Interviewer: The target is a bacterial CSD domain-containing protein.

Target sequence: MSNQVIGTVKWFNEAKGFGFISQANGNDLFVHFRNILGDGFKKLIEGDQVSFTVGKGPKGLQAENVTTI

Starting nanobody, numbered sequentially: QVQLVESGGGLVQAGGSLRLSCAASGFTFSKEYMHWYRQAPGKEREWVAAIDPSGSETHYADSVKGRFTISRDNAKNTVYLQMNSLKPEDTAVYYCNVYMVFSDDDDEDYWGQGTQVTVSS

This is the structural model for those sequences.
């Protein structure tokens, strides 16, 4: 059983390669472009729904294995 | 030798206001997003607000939107957090943060030592 979470992209800056994902029942989570799954698709658009796992990074909790749905 | 030094924390009654400052040095401040985070006892560190290099784009956690305002002064290398309508649940250590991406996957994440904000009922 995976620890998959559904969230919504709050904002993402393509030039800097990071942003934040909101969750219904949790803190907003940092997302780095390296944690977005897929070839040739390394950006998120505000308002996109995403599936991800919660991992630990240098800022604390972060979104990992991020896929748009 | 990146340095971030927060100030302006303190004890305040619910409904009150505080203004936090973060003096930055050791990097090109005007080219980086700046962030505020906070951590209450026994909780994970949570993101509060972000501001882009120019100061024109701001983002807030839903829990603080409408009450907190992030701003910056690039001439003084300082980022601010104006906190209004404070609630006891805003009690936390507030951290200034910069995340810089370098070439060769050498990312650097820098934090200040934090400033305590305590909101009493």
């Amino acid at each position: 059983m995976s620890n998959q979470v559904i969230g919504t992209v709050k904002w993402f800056n393509e030039a800097k390669g990071f942003g934040f994902i909101s969750q219904a029942n949790g803190n907003d989570l940092f997302v780095h472009f390296r944690n977005i799954l897929g070839d040739g698709f390394k950006k998120l658009i505000e308002g996109d729904q995403v599936s991800f796992t919660v991992g630990k990074g240098p800022k604390g909790l972060q979104a990992e294995n991020v896929t748009t749905i | 030798q990146v340095q971030l030094v927060e100030s302006g924390g303190g004890l305040v009654q619910a409904g009150g206001s505080l203004r936090l400052s973060c003096a930055a040095s050791g990097f090109t401040f005007s080219k980086e997003y700046m962030h505020w985070y906070r951590q209450a006892p026994g909780k994970e560190r949570e993101w509060v607000a972000a501001i882009d290099p120019s100061g024109s784009e701001t983002h807030y956690a839903d829990s603080v939107k409408g009450r907190f305002t992030i701003s910056r002064d690039n001439a003084k290398n300082t980022v601010y957090l104006q906190m209004n309508s404070l609630k006891p649940e805003d009690t936390a250590v507030y951290y200034c943060n910069v995340y810089m991406v370098f070439s060769d996957d050498d990312d650097e994440d820098y934090w200040g030592q934090g400033t305590q904000v305590t909101v009493s009922s």

Designer: All structures and binding effects discussed here are computed predictions, not measurements.

Interviewer: The first mutant changes the nanobody's tyrosine 33 to valine, histidine 35 to aspartate and tyrosine 99 to isoleucine. What happens?

Designer: Predicted binding is about unchanged, so the start remains the reference, our basis for comparison. The smaller side chains give up hydrogen bonds to target Asn13 and His32 and contact with Trp11. Meanwhile the binder's CDR3 loop reaches target Phe33 and Arg34, which may compensate.

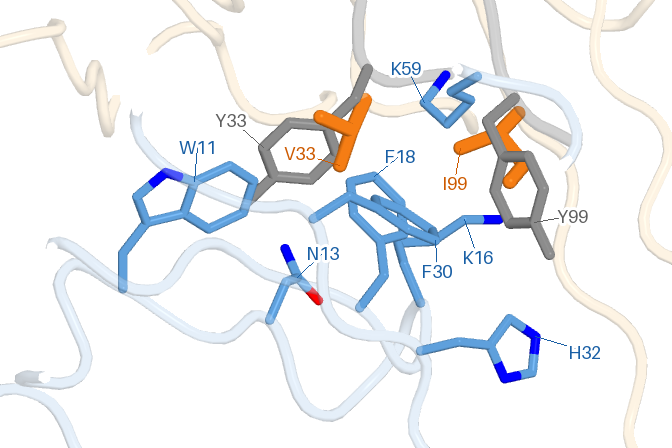
Tyrosine 33 to valine and tyrosine 99 to isoleucine near target Trp11, Phe18 and His32, with old side chains gray, new ones orange and target residues blue. The close-ups each come from a single predicted structure, whose polar contacts are dashed; only those that persist from model to model count as bonds in the text.

Interviewer: What about histidine 35 to isoleucine alone, in CDR1?

Designer: The predicted effect is neutral, and the swap is not kept. Isoleucine retains target Phe18 but leaves Trp11. Binder Tyr37 picks up target Phe20, while binder Asp105 loses its salt bridge to Arg34, so this looks like an even trade.

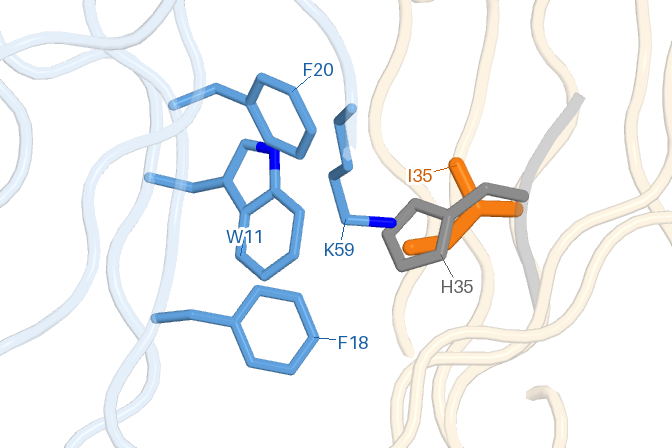
Histidine 35 to isoleucine, with target Trp11, Phe18 and Phe20.

Interviewer: And tyrosine 33 to valine, tyrosine 99 to leucine and serine 103 to leucine?

Designer: This is predicted to strengthen binding and becomes the reference. Val33 and Leu99 touch less than the tyrosines, but both keep target Phe18, and Leu99 keeps Phe30. Where serine had no lasting contact, Leu103 lies against target Phe33 and hydrogen-bonds to Arg34 through its backbone. Binder Val101 and Phe102 also engage. Covering exposed aromatic rings with nonpolar groups plausibly helps, though no single swap can take the credit.

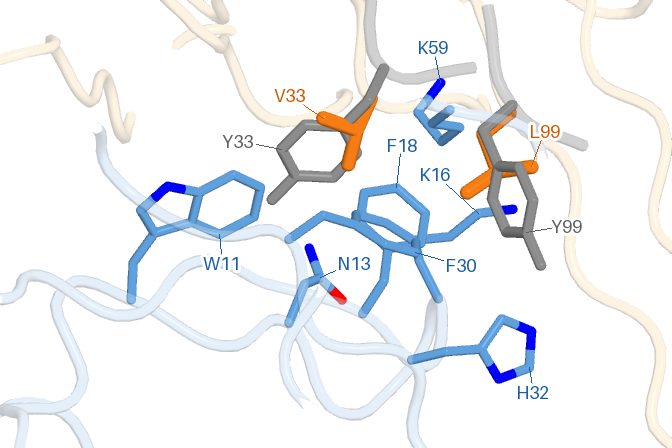
Tyrosine 33 to valine and tyrosine 99 to leucine, with target Asn13, Phe18 and Phe30.

Interviewer: How does aspartate 109 to tryptophan fare, in CDR3?

Designer: It brings a large predicted loss. Tryptophan touches target Phe30, Pro58 and Lys59, but cannot replace aspartate's salt bridge to that lysine. Binder Leu103 also leaves target Phe33. The added surface apparently does not repay these losses.

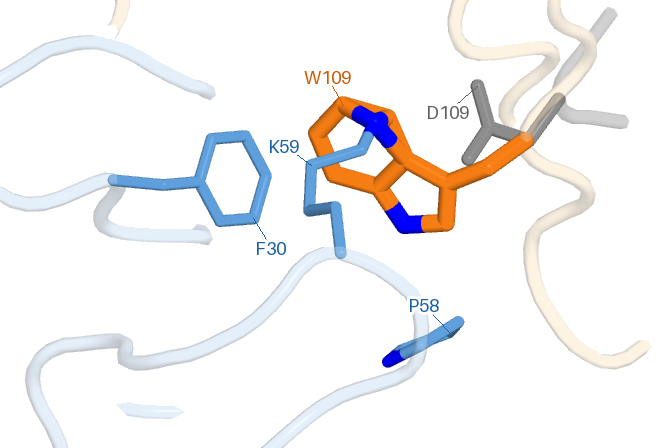
Aspartate 109 to tryptophan, with target Phe30, Pro58 and Lys59.

Interviewer: Suppose we combine glutamate 57 to lysine, aspartate 104 to phenylalanine and aspartate 105 to serine.

Designer: Predicted binding is improved, and all three swaps enter the reference. The contacts do not explain why. Position 57 in CDR2 holds nothing either way, position 104 still only grazes target Arg34, and position 105 loses its faint touch there. The binder sheds considerable negative charge, but whether that matters is uncertain.

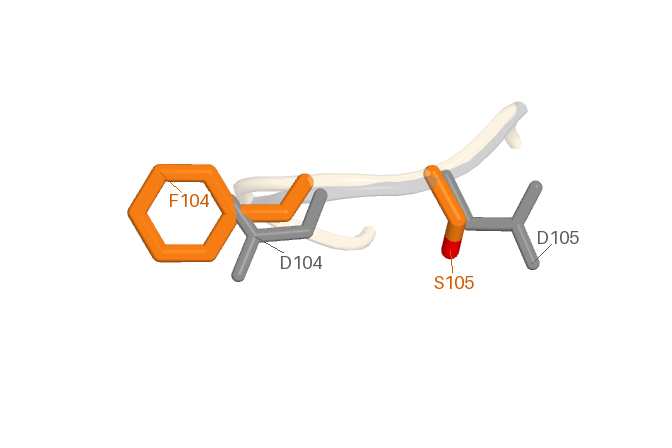
Aspartate 104 to phenylalanine and aspartate 105 to serine, with no target residue close enough to draw.

Interviewer: Next, histidine 35 to tyrosine, aspartate 52 to glutamate and phenylalanine 104 to tyrosine?

Designer: Together they are predicted to impair binding severely. Tyr35 meets the same target Trp11 and Phe18 as histidine, and the other two stay peripheral. Binder Trp47 loses target Lys10, and binder Asp62 approaches the like-charged target Asp28. The bulkier residues may shift the fit, but their effects cannot be separated.

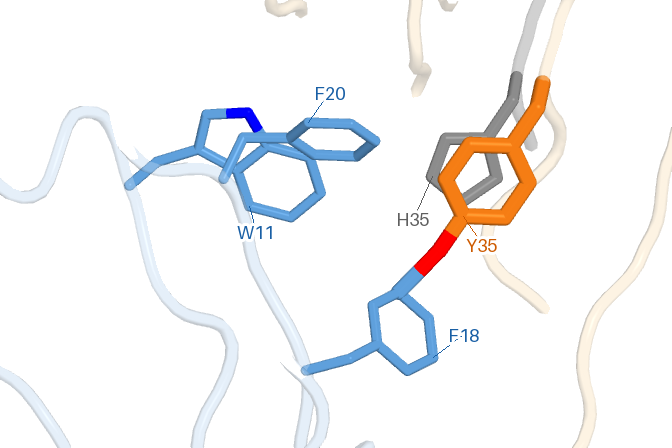
Histidine 35 to tyrosine, with target Trp11, Phe18 and Phe20.

Interviewer: What does glutamate 32 to tyrosine do?

Designer: The predicted effect is strongly negative. This CDR1 glutamate forms a salt bridge with target Lys16, which a neutral ring cannot make. The mutant has no reliably modelled placement, so its contacts are unknown, but the charge pair seems important.

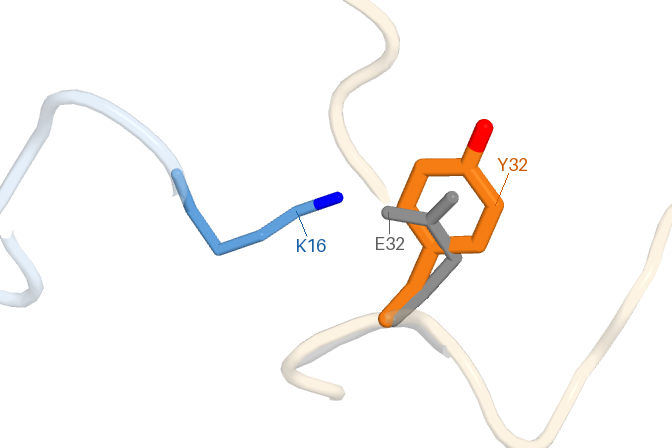
Glutamate 32 to tyrosine, laid onto the earlier design's pose beside target Lys16.

Interviewer: And leucine 99 to glycine?

Designer: That is predicted to weaken binding. Leucine rests against target Phe18, Phe30 and Lys59, whereas glycine only brushes Phe18 and Lys59. Removing the side chain probably leaves the aromatic patch poorly covered and loosens CDR3, where Leu103 also loses target Phe33.

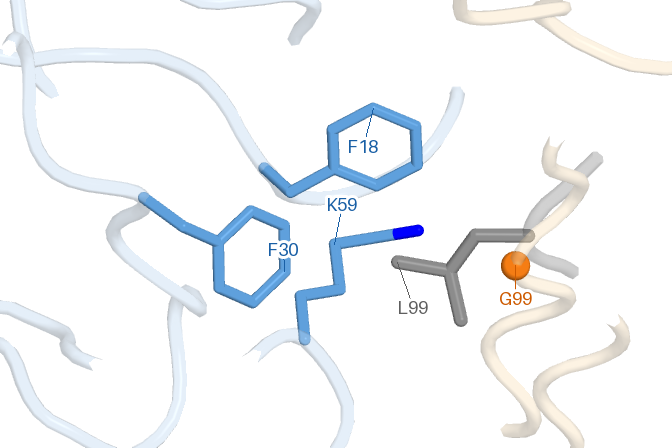
Leucine 99 to glycine, with target Phe18, Phe30 and Lys59.

Interviewer: Over in CDR2, histidine 59 to methionine?

Designer: Predicted binding is reduced. Methionine still touches target Trp11, and binder Lys57 gains a salt bridge to target Glu46. However, binder Trp47 loses target Lys10, and binder Asp62 nears target Asp28. Histidine's compact ring may seat this region better.

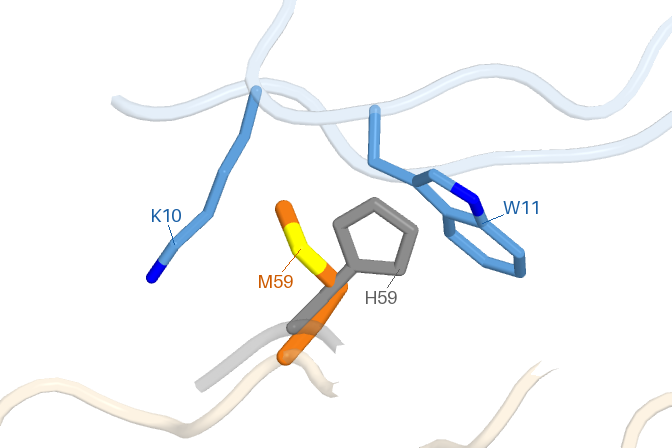
Histidine 59 to methionine, with target Lys10 and Trp11.

Interviewer: What comes of aspartate 109 to threonine?

Designer: A predicted loss. Threonine touches target Pro58 instead of pairing with Lys59, and binder Leu103 slips off target Phe33. Both a small and a large neutral residue now fall short here, which suggests the negative charge matters.

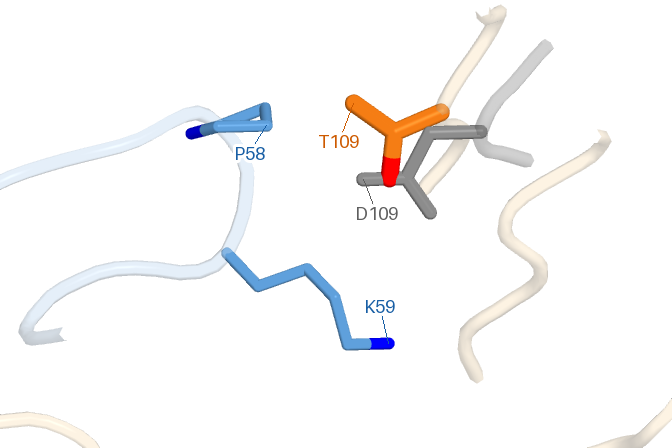
Aspartate 109 to threonine, with target Pro58 and Lys59.

Interviewer: Consider leucine 103 to arginine, serine 105 to leucine and aspartate 107 to glutamate.

Designer: The combination is predicted to impair binding. Arg103 disengages, and Leu105 takes over its contacts with target Phe33 and Arg34. Glu107 keeps the hydrogen bond to target His32 and adds a salt bridge to Arg34. But binder Val101 loses target His32 and Phe33, and binder Phe102 loses its backbone bond, so the rearranged loop seems to fit less well.

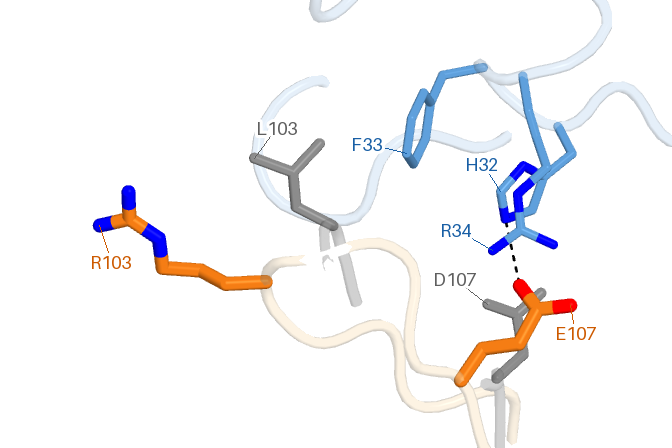
Aspartate 107 to glutamate and leucine 103 to arginine, with target His32, Phe33 and Arg34.

Interviewer: How about leucine 99 to glutamine?

Designer: Predicted binding drops sharply. Glutamine keeps target Phe30 and Lys59 but loses Phe18, and new CDR3 bonds to target Arg34 do not rescue it. Burying a polar amide against aromatic rings is probably costly, which may be why it fares worse than glycine.

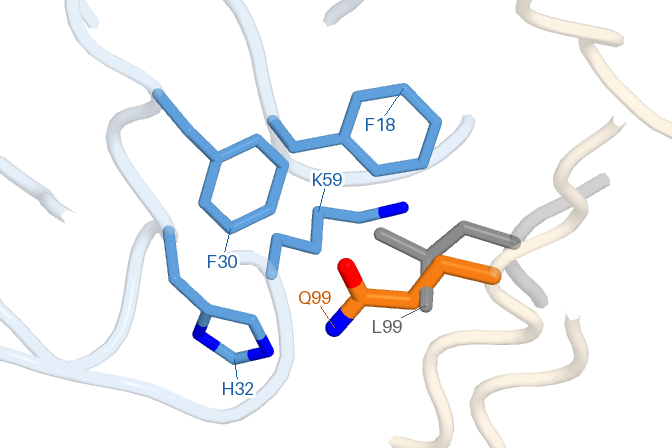
Leucine 99 to glutamine, with target Phe18, Phe30 and Lys59.

Interviewer: Further along CDR3, valine 101 to glycine?

Designer: The predicted effect is negative. Valine nestles among target Phe18, His32 and Phe33, while glycine leaves them and only skims Lys16. Binder Lys31 also loses its backbone bond to that lysine. The small branched side chain appears to be useful filling.

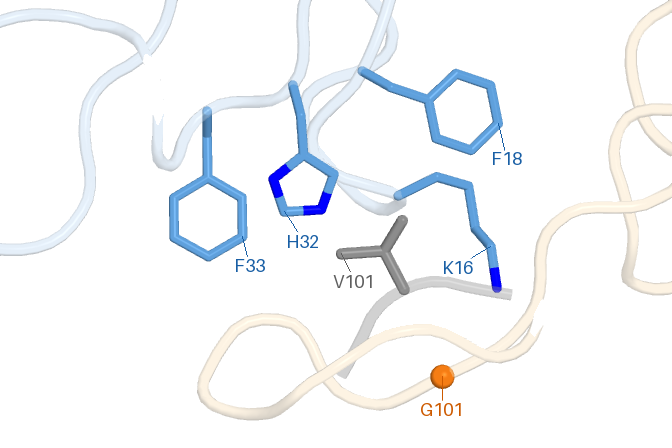
Valine 101 to glycine, with target Lys16, Phe18, His32 and Phe33.

Interviewer: And histidine 59 to tryptophan?

Designer: It is predicted to weaken binding. The larger ring still meets target Trp11, but binder Trp47 loses target Lys10, as it does with methionine. Aromatic character alone seems insufficient, and histidine's size or polarity may be what suits the site.

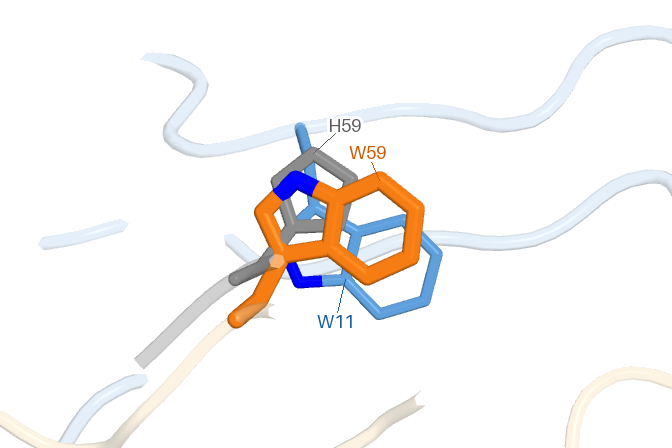
Histidine 59 to tryptophan, with target Trp11.

Interviewer: What follows from aspartate 107 to phenylalanine?

Designer: A large predicted loss. Aspartate sits against target His32 and hydrogen-bonds to it, a bond phenylalanine's side chain cannot supply. The modelled complex becomes too uncertain to read new contacts from, so either the missing bond or the extra bulk could be responsible.

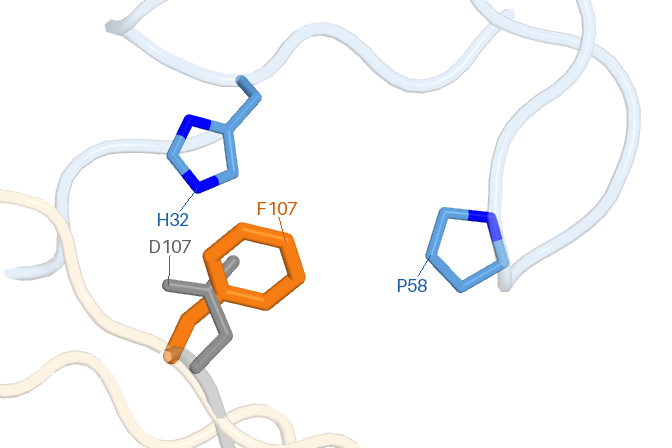
Aspartate 107 to phenylalanine, laid onto the earlier design's pose near target His32 and Pro58.

Interviewer: What about histidine 35 to isoleucine, this time on the current reference?

Designer: Here it is predicted to improve binding, and it joins the reference. Again isoleucine keeps target Phe18 and leaves Trp11, while binder Tyr37 gains Phe20. Now binder Val33 also reaches target Asn13, and binder Trp47 hydrogen-bonds to Asp28, although binder Tyr60 loses its bond to Lys10 and Val101 leaves Phe18. The swap's value depends on its background, perhaps because the smaller residues at 33 and 99 let this face settle differently.

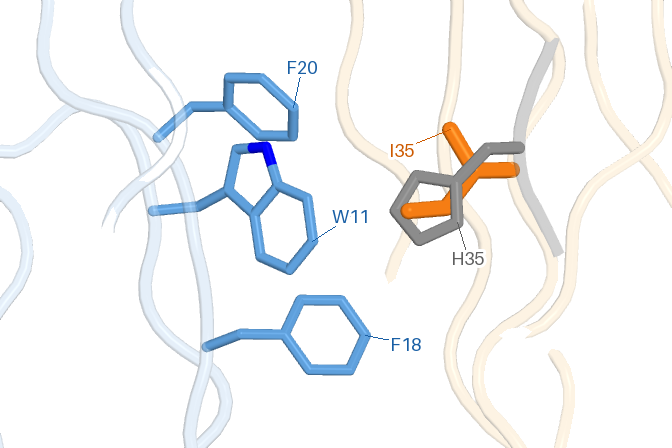
Histidine 35 to isoleucine, with target Trp11, Phe18 and Phe20.

Interviewer: Then lysine 31 to leucine, leucine 99 to proline and leucine 103 to phenylalanine?

Designer: Predicted binding is greatly reduced. Leu31 preserves the backbone bond to target Lys16, but Pro99 loses Phe30, and Phe103 keeps Phe33 without the bond to Arg34. Binder Val33, Ile35 and Tyr37 also lose contacts. Proline may distort the loop, though this mutant does not isolate it.

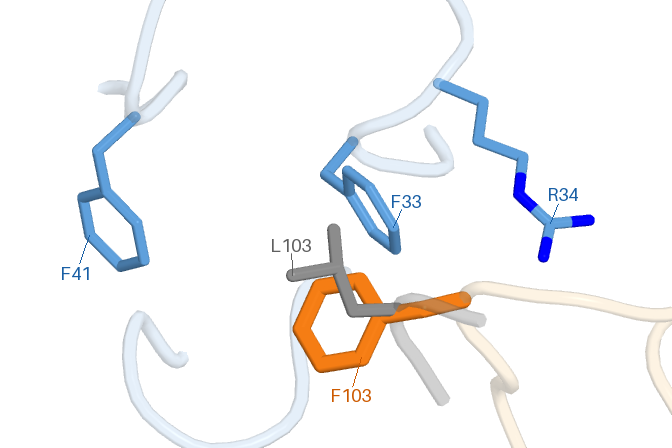
Leucine 103 to phenylalanine, with target Phe33, Arg34 and Phe41.

Interviewer: Take lysine 31 to glutamate, valine 33 to tyrosine and isoleucine 35 to histidine.

Designer: These are predicted to weaken binding markedly. Glu31 keeps the backbone bond, both restored rings regain target Trp11, and Tyr33 hydrogen-bonds to Asn13. Yet binder Tyr37 loses target Phe20, and binder Trp47 loses its bond to Asp28. Recovering local contacts may cost the neighboring framework its fit, and the charge reversal could contribute too.

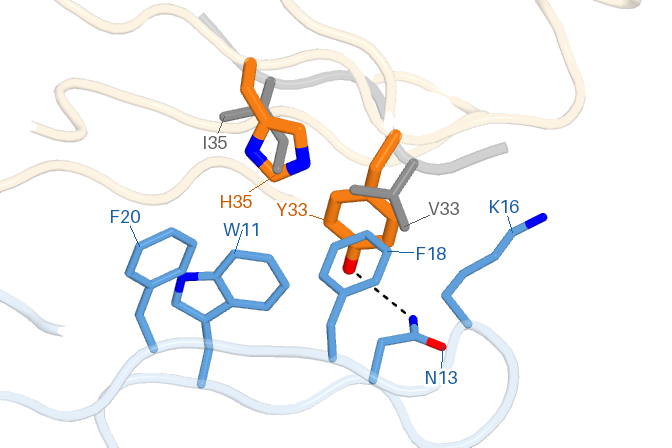
Valine 33 to tyrosine and isoleucine 35 to histidine, with target Trp11, Asn13, Phe18 and Phe20.

Interviewer: And leucine 99 to arginine, phenylalanine 102 to tyrosine and aspartate 107 to alanine?

Designer: The predicted effect is heavily negative. Arg99 still touches target Phe18 and Phe30, but brings a charge to that nonpolar patch. Tyr102 loses the backbone bond to target Arg34, Ala107 lets go of His32, and binder Tyr37 leaves Phe20 and Lys59. Any of the swaps could share the blame.

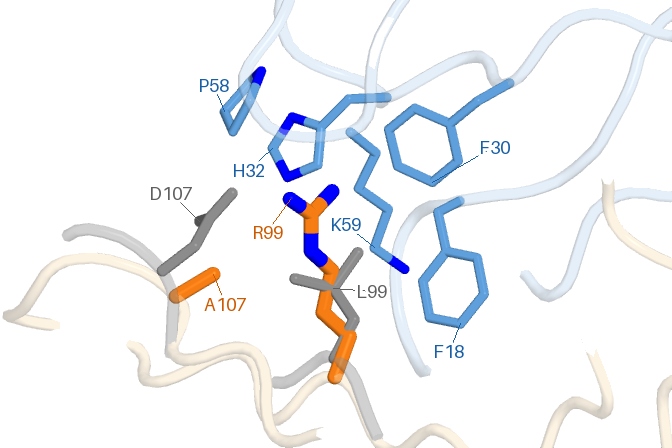
Leucine 99 to arginine and aspartate 107 to alanine, with target Phe18, Phe30 and His32.

Interviewer: Which design comes out best overall?

Designer: The reference carrying Val33, Ile35, Lys57, Leu99, Leu103, Phe104 and Ser105. It is predicted to bind far better than the start, with a confidently modelled interface.

Its sequence is: QVQLVESGGGLVQAGGSLRLSCAASGFTFSKEVMIWYRQAPGKEREWVAAIDPSGSKTHYADSVKGRFTISRDNAKNTVYLQMNSLKPEDTAVYYCNVLMVFLFSDDEDYWGQGTQVTVSS

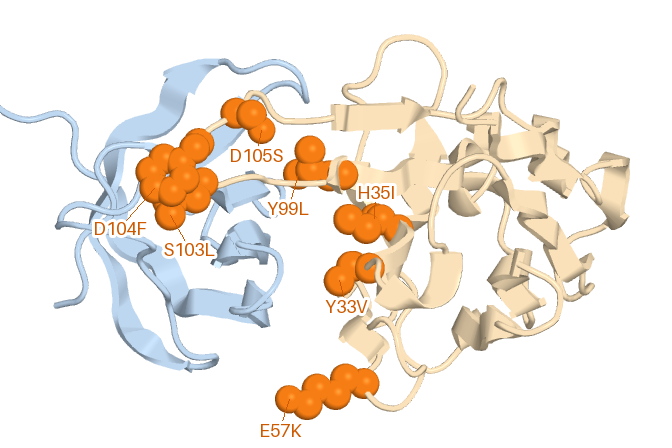
The whole final complex, with the target pale blue, the binder pale orange and side chains that differ from the start as orange spheres.

Interviewer: So what does this target want from a binder?

Designer: The predictions favor modest nonpolar side chains over its exposed aromatic surface. Binder Val33, Ile35 and Leu99 cover target Phe18, with Leu99 extending to Phe30, while Val101 and Leu103 hold Phe33. Framework Tyr37 and Trp47 cover target Phe20, and Trp47 and His59 meet Trp11.

Around that core, they favor keeping binder Glu32 paired with target Lys16, Asp109 with Lys59, and Asp107 hydrogen-bonded to His32, along with backbone bonds from positions 102 and 103 to Arg34. They disfavor replacing those acids with neutral residues, glycine at 99 or 101, glutamine at 99, and methionine or tryptophan at 59. Extra contacts alone do not assure a predicted gain, and a swap that is neutral in one background can be worth revisiting in another.